Sequence edits in a minibinder against an archaeal helix-turn-helix protein

The target is a helix-turn-helix type 11 domain-containing protein from Archaea.

Target sequence: MENEVETLKNSIEELKSLLKAISLSKMGPFHQLNERIKKGFRSSEKATTAIIELRKGKDTKEIADKLDVGPRAVRDKLNRMNEIAGDFFDSPLTRGIPRKGHVLTEIGKFYAEYLLKNHPNEEKKQKLLSS

Starting binder sequence: SKELERLQFKAFGAEVIVFKLSEYEIKDKKEELEFLKFVKKIAKENVKMYLALDKDEEKAKKALKKIIKLVKKNPNPYVKELMKEYLGISENDQ

The predicted pose of the binder on its target:
Amino acid sequence: MENEVETLKNSIEELKSLLKAISLSKMGPFHQLNERIKKGFRSSEKATTAIIELRKGKDTKEIADKLDVGPRAVRDKLNRMNEIAGDFFDSPLTRGIPRKGHVLTEIGKFYAEYLLKNHPNEEKKQKLLSS
Amino acid sequence: SKELERLQFKAFGAEVIVFKLSEYEIKDKKEELEFLKFVKKIAKENVKMYLALDKDEEKAKKALKKIIKLVKKNPNPYVKELMKEYLGISENDQ
């Protein structure tokens, strides 16, 4: 039983590695979007963090506090990302809801998961997972 | 094409499910073994789906149907949550 569990865990990790490699190839628009965002923002980390925090259910004020910026700056970052995303998906990453602020679209949810799976350092990964 | 894009997002949604389920902790060792077999089955179909996406659309759809069948059949509440969130299906969908 312990050997069977370990064998299954190893097989699953191998399959996850293959899935990640394949999905990066098949999800090229997210890679291209992410590269465009890195080039188009002075602080792309703040912009992508806003997407991740929306995935956690945070509102604009909570996100602004985390990023040490005003709520208008958060909305401006999201709107600019939505303009860029329009070049790739014919859909925004977020939509504005009156009195609620921004929420993720279905594509925005997948972009958030792409960011979490592909973020480059362990400290940022641990911070996102602990929040 | 719009159908290819839809299948791409379903494949990625299934992939997210695989990653989240692989980190899900089950205390009972007998249940853990069966759960891991379930996760492995989804992961294998997910690979098949990705490999077929832009070459054999019907094969990709078959793999997706198998993934949907597997998640719908599993009574685990967390699996039900993930299928709603990442595949856009509920217990009432056909």

Every structure here is a prediction, and every outcome is inferred from those structures without experimental measurement.

The first trial makes the edits K40H/A43D, and the variant ranks lower than the starting design. Binder His40 keeps the contacts of Lys40 with target Leu8 and Ile12 and forms a hydrogen bond to Ser11. Asp43 meets target Leu15, as Ala43 did, but sets a carboxylate against a hydrocarbon side chain. Stripping water from that charge is a plausible cost, although the two edits to the binder's second helix are not separated.

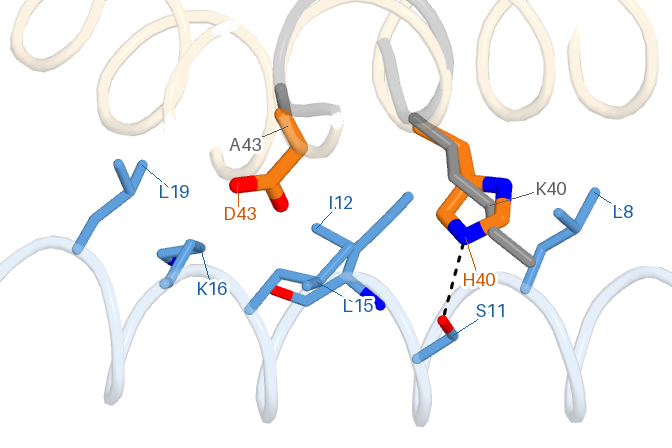
K40H/A43D beside target Leu8, Ser11, Ile12 and Leu15, with old side chains gray, new ones orange and target residues blue. Each close-up shows one of several predicted models, with close polar atoms joined by dashes; the description keeps to bonds found in a majority of the models.

With F12Q, in the binder's first helix, the ranking is essentially unchanged. Phe12 only grazes target Ser23 and Phe30, and Gln12 has no persistent partner, so the aromatic ring probably contributes little. The starting design remains the parent sequence.

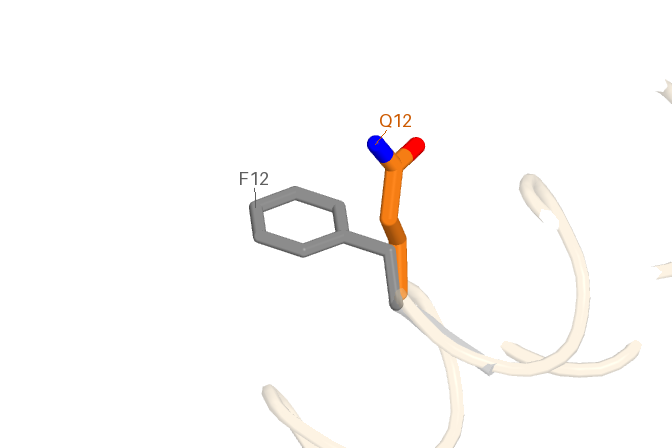
F12Q, with the old binder overlaid on the new pose and no target residue near enough to draw.

The third trial, E5R/F12L, outperforms the starting design in silico. Binder Leu12 settles among target Pro29, Phe30, Phe89 and Ile107, a hydrophobic group that its branched side chain seems to fit better than the phenylalanine ring. Arg5 rests on target Phe88, despite the nearby like charge of Arg36, whereas Glu5 had no steady contact. Binder Val16 also reaches target Glu106 and Phe110, and binder Phe19 reaches Phe110. The first helix thus engages a further surface, though neither edit can be credited alone. This variant becomes the parent sequence.

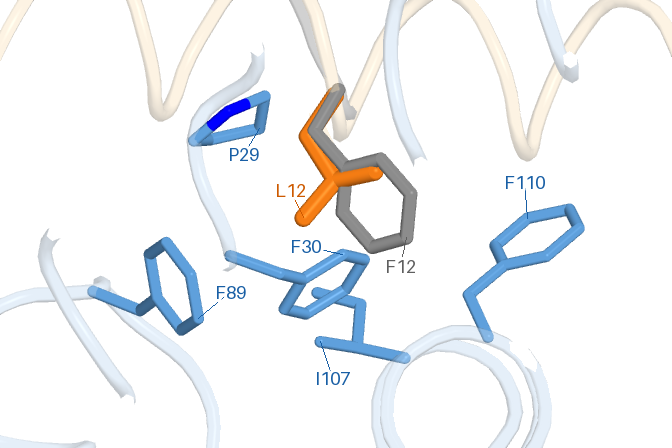
F12L among target Pro29, Phe30, Phe89, Ile107 and Phe110, with the old binder overlaid on the new pose.

L51R/E85D leaves the score about level and is not kept. Binder Leu51 lies against target Ile22, while Arg51 merely brushes Leu18. In the fourth helix, Asp85 loses the salt bridge from Glu85 to target Arg95. Both original contacts appear dispensable.

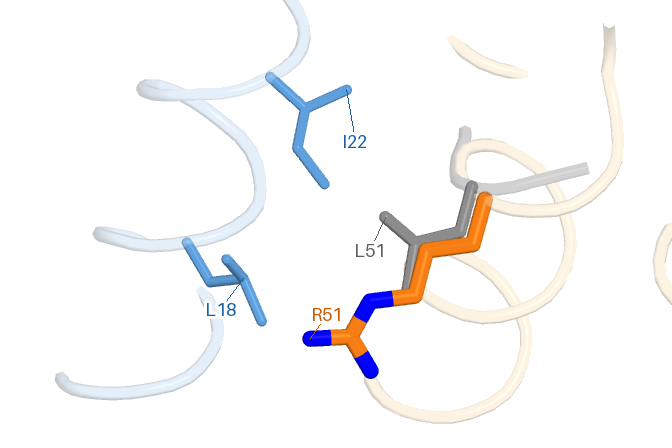
L51R near target Leu18 and Ile22.

In the fifth trial, E23D, the modelled interaction gets weaker. Binder Glu23 has no lasting target contact and Asp23 scarcely reaches target Lys16, so local contacts do not explain the result. Elsewhere, binder Arg5 and Phe9 leave target Phe88 and Phe89, while binder Lys40 pairs with target Glu106, and binder Val47 and Lys48 meet target Phe110. Aspartate's low helix propensity may disturb the first helix.

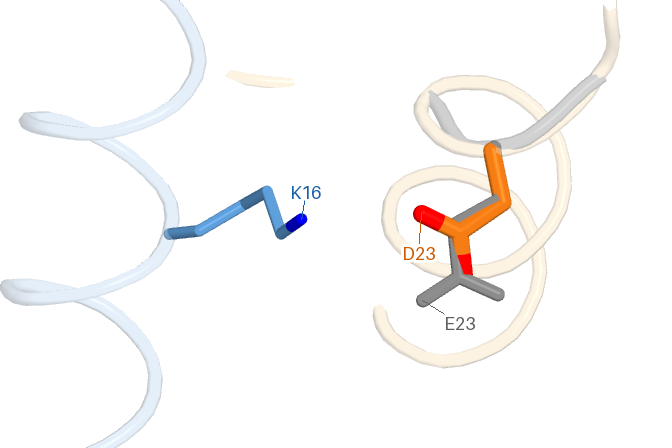
E23D near target Lys16, with the old binder overlaid on the new pose.

F19Y/S22T ranks far lower than the parent sequence. Binder Phe19 touches target Lys16, Lys20 and Phe110, whereas Tyr19 keeps only Lys16 and finds Lys117. Thr22 preserves the hydrogen bond from Ser22 to target Lys16. The binder shifts, separating its Leu12 from target Phe89 and its Val16 from target Glu106. Either the added hydroxyl or the branching of threonine could be responsible.

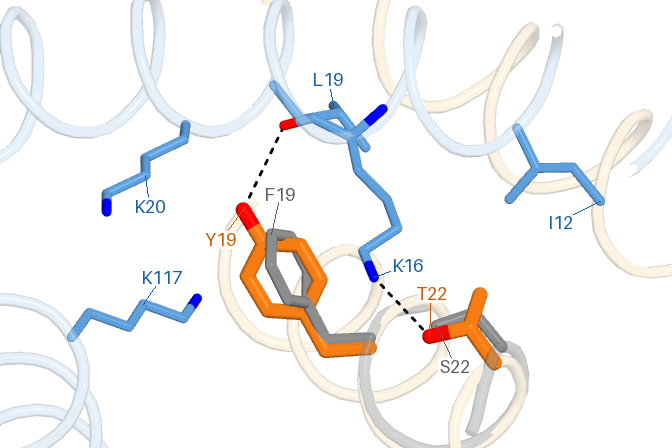
F19Y/S22T with target Lys16, Lys20 and Lys117, the old binder overlaid on the new pose.

The seventh trial, L12M/S22I, is also markedly inferior by the score. Binder Met12 holds none of leucine's contacts with target Pro29, Phe30, Phe89 and Ile107. Ile22 lies against target Ile12 and Lys16 but has no hydroxyl for the hydrogen bond, and the binder moves on the target. The loss of the hydrophobic cluster is a likely cause, but either edit might bring it about.

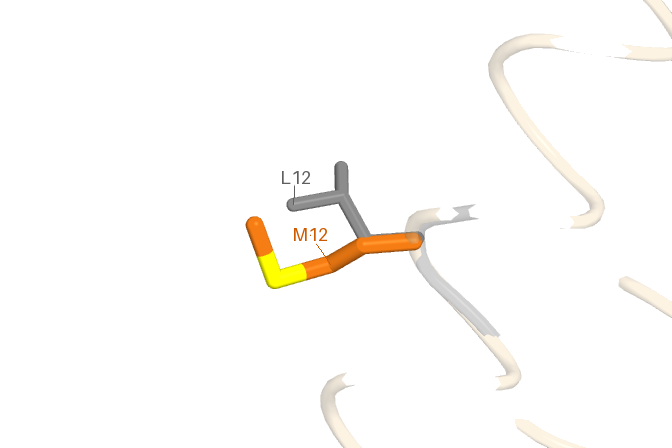
L12M, with the old binder overlaid on the new pose and no target residue within drawing range.

E15K/F19Y underperforms in silico. Binder Glu15 rests on target Leu19 and hydrogen-bonds to Ser23 and the backbone of Lys20, all of which Lys15 touches only faintly. Tyr19 bonds to the backbone of target Lys16 but loses Phe110, and the pose shifts. Both variants containing Tyr19 fare poorly, which casts suspicion on it without isolating its effect.

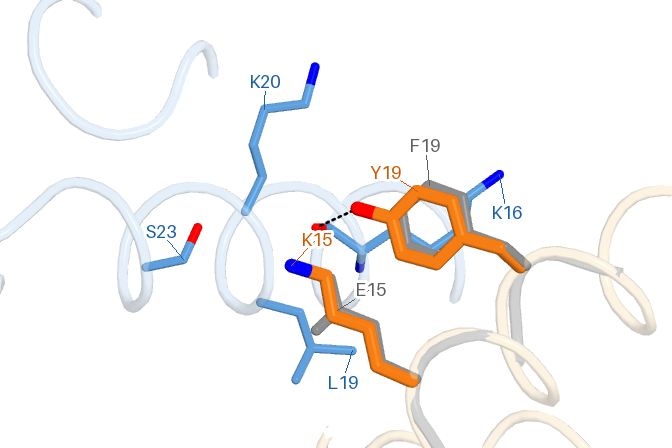
E15K/F19Y with target Lys16, Leu19, Lys20 and Ser23, the old binder overlaid on the new pose.

For F9D/V39L, the modelled interaction is weaker than that of the parent sequence. Binder Leu39 contacts target Ile12 just as Val39 does, but Asp9 gives up the packing of Phe9 against target Phe89, and binder Leu12 loses target Phe30. Aspartate offers little nonpolar surface and may be repelled by target Asp90, making it the likelier, though unproven, cause.

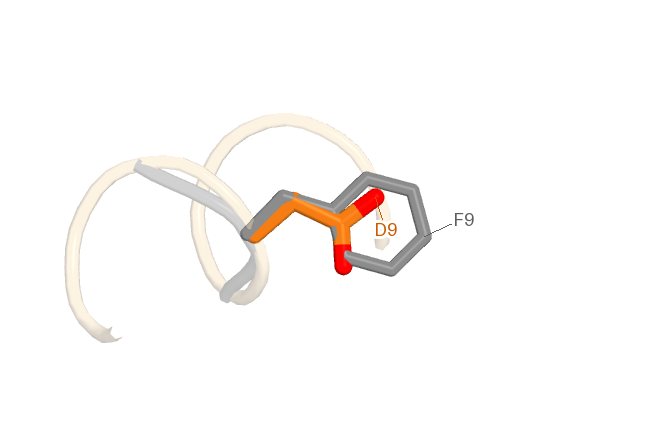
F9D, with the old binder overlaid on the new pose and no target residue close enough to show.

The tenth trial, K10E/L51M, ranks lower. Binder Lys10 forms a salt bridge with target Asp90, which the negatively charged Glu10 cannot replace. Met51 exchanges target Ile22 for Phe30 and Phe110, while binder Arg5 and Leu12 lose target Phe88 and Phe89. The charge reversal may loosen the first helix from this patch, although Met51 could also contribute.

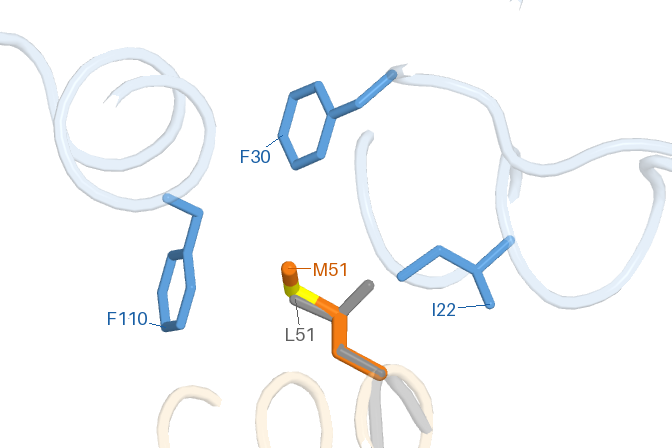
L51M with target Ile22, Phe30 and Phe110, the old binder overlaid on the new pose.

F9K is superior by the score. Binder Lys9 retains the contact of Phe9 with target Phe89 and adds a salt bridge to Asp90. Lysine presumably suits this site because its hydrocarbon stem can lie on the ring while its amine meets the carboxylate. The gain comes even though binder Val16 loses target Phe110 and binder Lys29 loses its salt bridge to target Glu2. Lys9 joins Arg5 and Leu12 in the parent sequence.

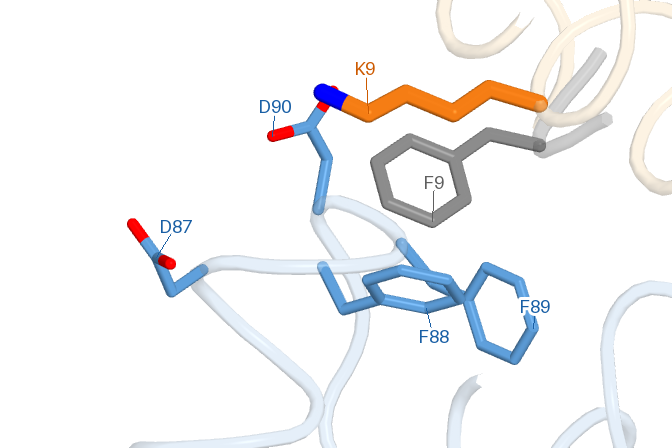
F9K beside target Asp87, Phe88, Phe89 and Asp90.

With L36N, the modelled interaction becomes much weaker. Binder Leu36, on the second helix, sits among target Val5, Leu8, Lys9 and Ile12, and with asparagine in its place no reliable bound arrangement is predicted. A shorter, polar amide probably cannot cover this largely hydrophobic surface. Because the edit is made alone, it marks Leu36 as a likely anchor.

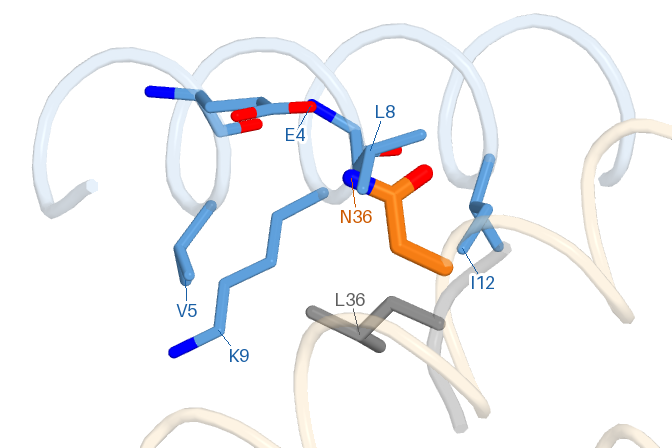
L36N laid onto the earlier design's pose, with target Val5, Leu8, Lys9 and Ile12.

The thirteenth trial, V16I, makes no appreciable difference to the ranking. Binder Ile16 keeps valine's contact with target Glu106 and extends to Ile107. The extra carbon seems to be accommodated without benefit, and Val16 stays.

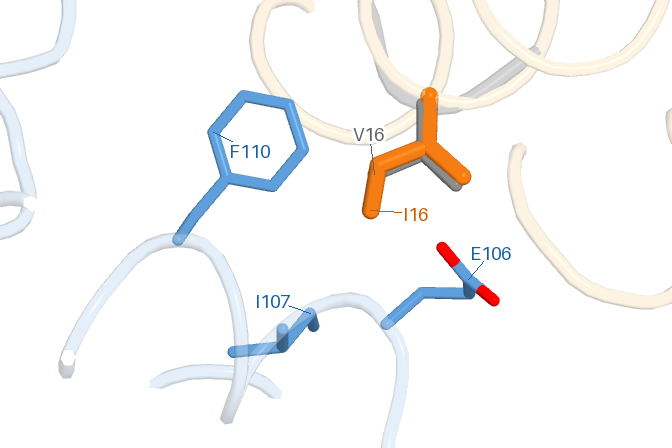
V16I near target Glu106, Ile107 and Phe110.

K40I performs much like the parent sequence in silico and is set aside. Binder Ile40 keeps the contacts of Lys40 with target Leu8 and Ile12, trading Ser11 for Leu15. Lysine's stem may already supply the nonpolar surface that is useful here.

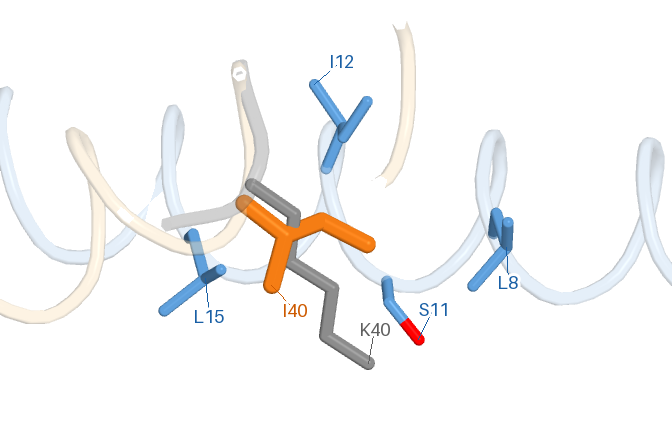
K40I with target Leu8, Ser11, Ile12 and Leu15.

In the fifteenth trial, E15Q, the modelled interaction gets stronger. Binder Gln15 still lies against target Leu19 and Phe110 and hydrogen-bonds to Ser23, although the bond to the Lys20 backbone disappears. Binder Phe19 additionally contacts target Leu19. A neutral amide is probably easier to bury beside these hydrophobic residues than a carboxylate of similar shape. The edit is carried into the parent sequence.

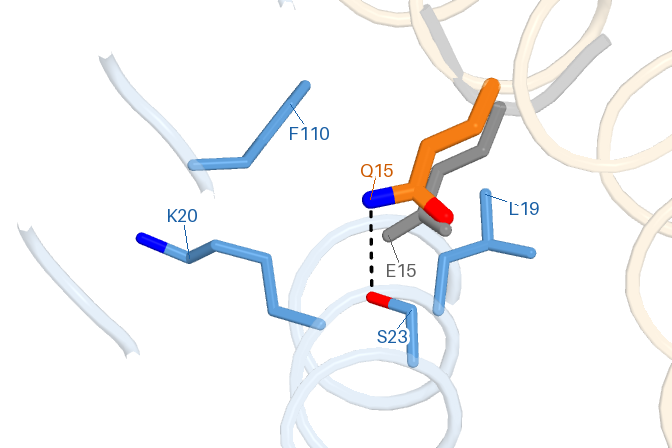
E15Q among target Leu19, Lys20, Ser23 and Phe110.

F19L/S22D underperforms by a wide margin in silico. Binder Phe19 spans target Lys16, Leu19, Lys20 and Phe110, whereas the smaller leucine makes only marginal contacts. Asp22 gains a salt bridge with target Lys16 but approaches the like charge of Glu13, and binder Val18 loses target Leu19. Poorer packing and repulsion may both outweigh the new ion pair.

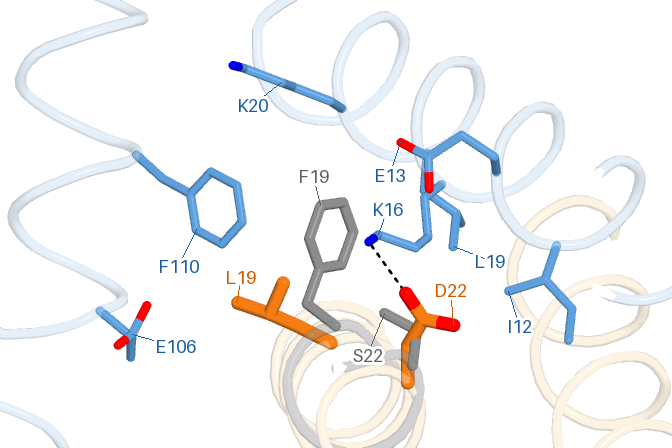
F19L/S22D with target Glu13, Lys16, Leu19, Lys20 and Phe110.

Under K40E the ranking holds roughly steady, and Lys40 is retained. Binder Glu40 touches target Leu8 and Ile12 and hydrogen-bonds to Ser11, where lysine simply lies against Ser11 and Ile12. Since positive, negative and nonpolar side chains perform alike here, Asp43 is the more probable liability in the first trial, though His40 is never tested alone.

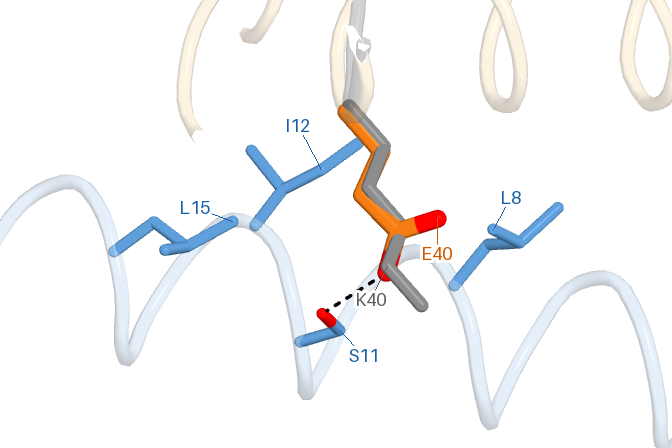
K40E beside target Leu8, Ser11, Ile12 and Leu15.

The eighteenth trial, Q15R, ranks far lower. Binder Arg15 keeps the hydrogen bond to target Ser23 but loses glutamine's packing on Leu19 and Phe110. Further along the helix, binder Gln8 and Lys9 lose target Gln32 and Phe89, and the second helix takes up the contacts with target Glu106 and Phe110 seen with E23D. A long, charged side chain seems to fit poorly here, consistent with the variant containing Lys15.

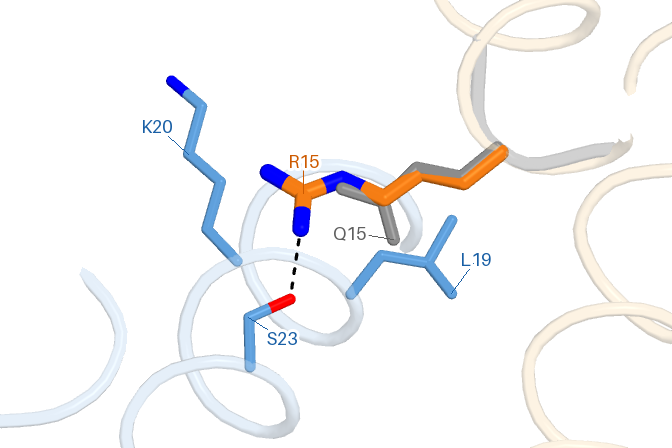
Q15R near target Leu19, Lys20 and Ser23, with the old binder overlaid on the new pose.

The best design overall carries E5R/F9K/F12L/E15Q, all in the first helix. It ranks far higher than the starting design, and its interface is predicted with confidence.

Final binder sequence: SKELRRLQKKALGAQVIVFKLSEYEIKDKKEELEFLKFVKKIAKENVKMYLALDKDEEKAKKALKKIIKLVKKNPNPYVKELMKEYLGISENDQ

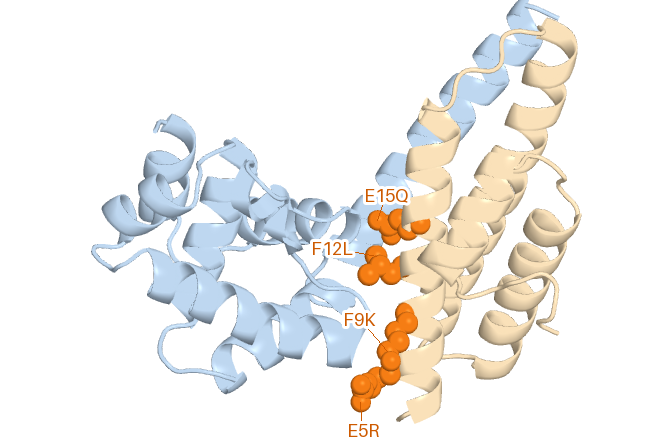
The final complex, with the target pale blue, the binder pale orange and the side chains that differ from the start as orange spheres.

Against this target, the predictions favor a binder that covers two surfaces. Its second helix follows the target's hydrophobic stripe from Val5 to Ile22, using Leu33, Leu36, Val39, Ala43, Val47 and Tyr50. Position 36 appears to need a hydrophobic side chain such as leucine, and position 43 is probably best left uncharged. Position 40 accepts varied chemistry, and Leu51 appears replaceable.

On the binder's first helix, the predictions favor leucine at position 12, against target Phe30, Phe89 and Ile107; lysine at 9, bridging target Phe89 and Asp90; and neutral glutamine at 15, between target Leu19, Ser23 and Phe110. Arg5, which pairs with target Asp87 in the final model, and Phe19 and Ser22, which both meet target Lys16, are worth keeping, although the evidence for them comes from paired edits. The predictions disfavor asparagine at binder position 36, arginine at 15 and aspartate at 23, and more tentatively acidic residues at 9 and 10, near target Asp90.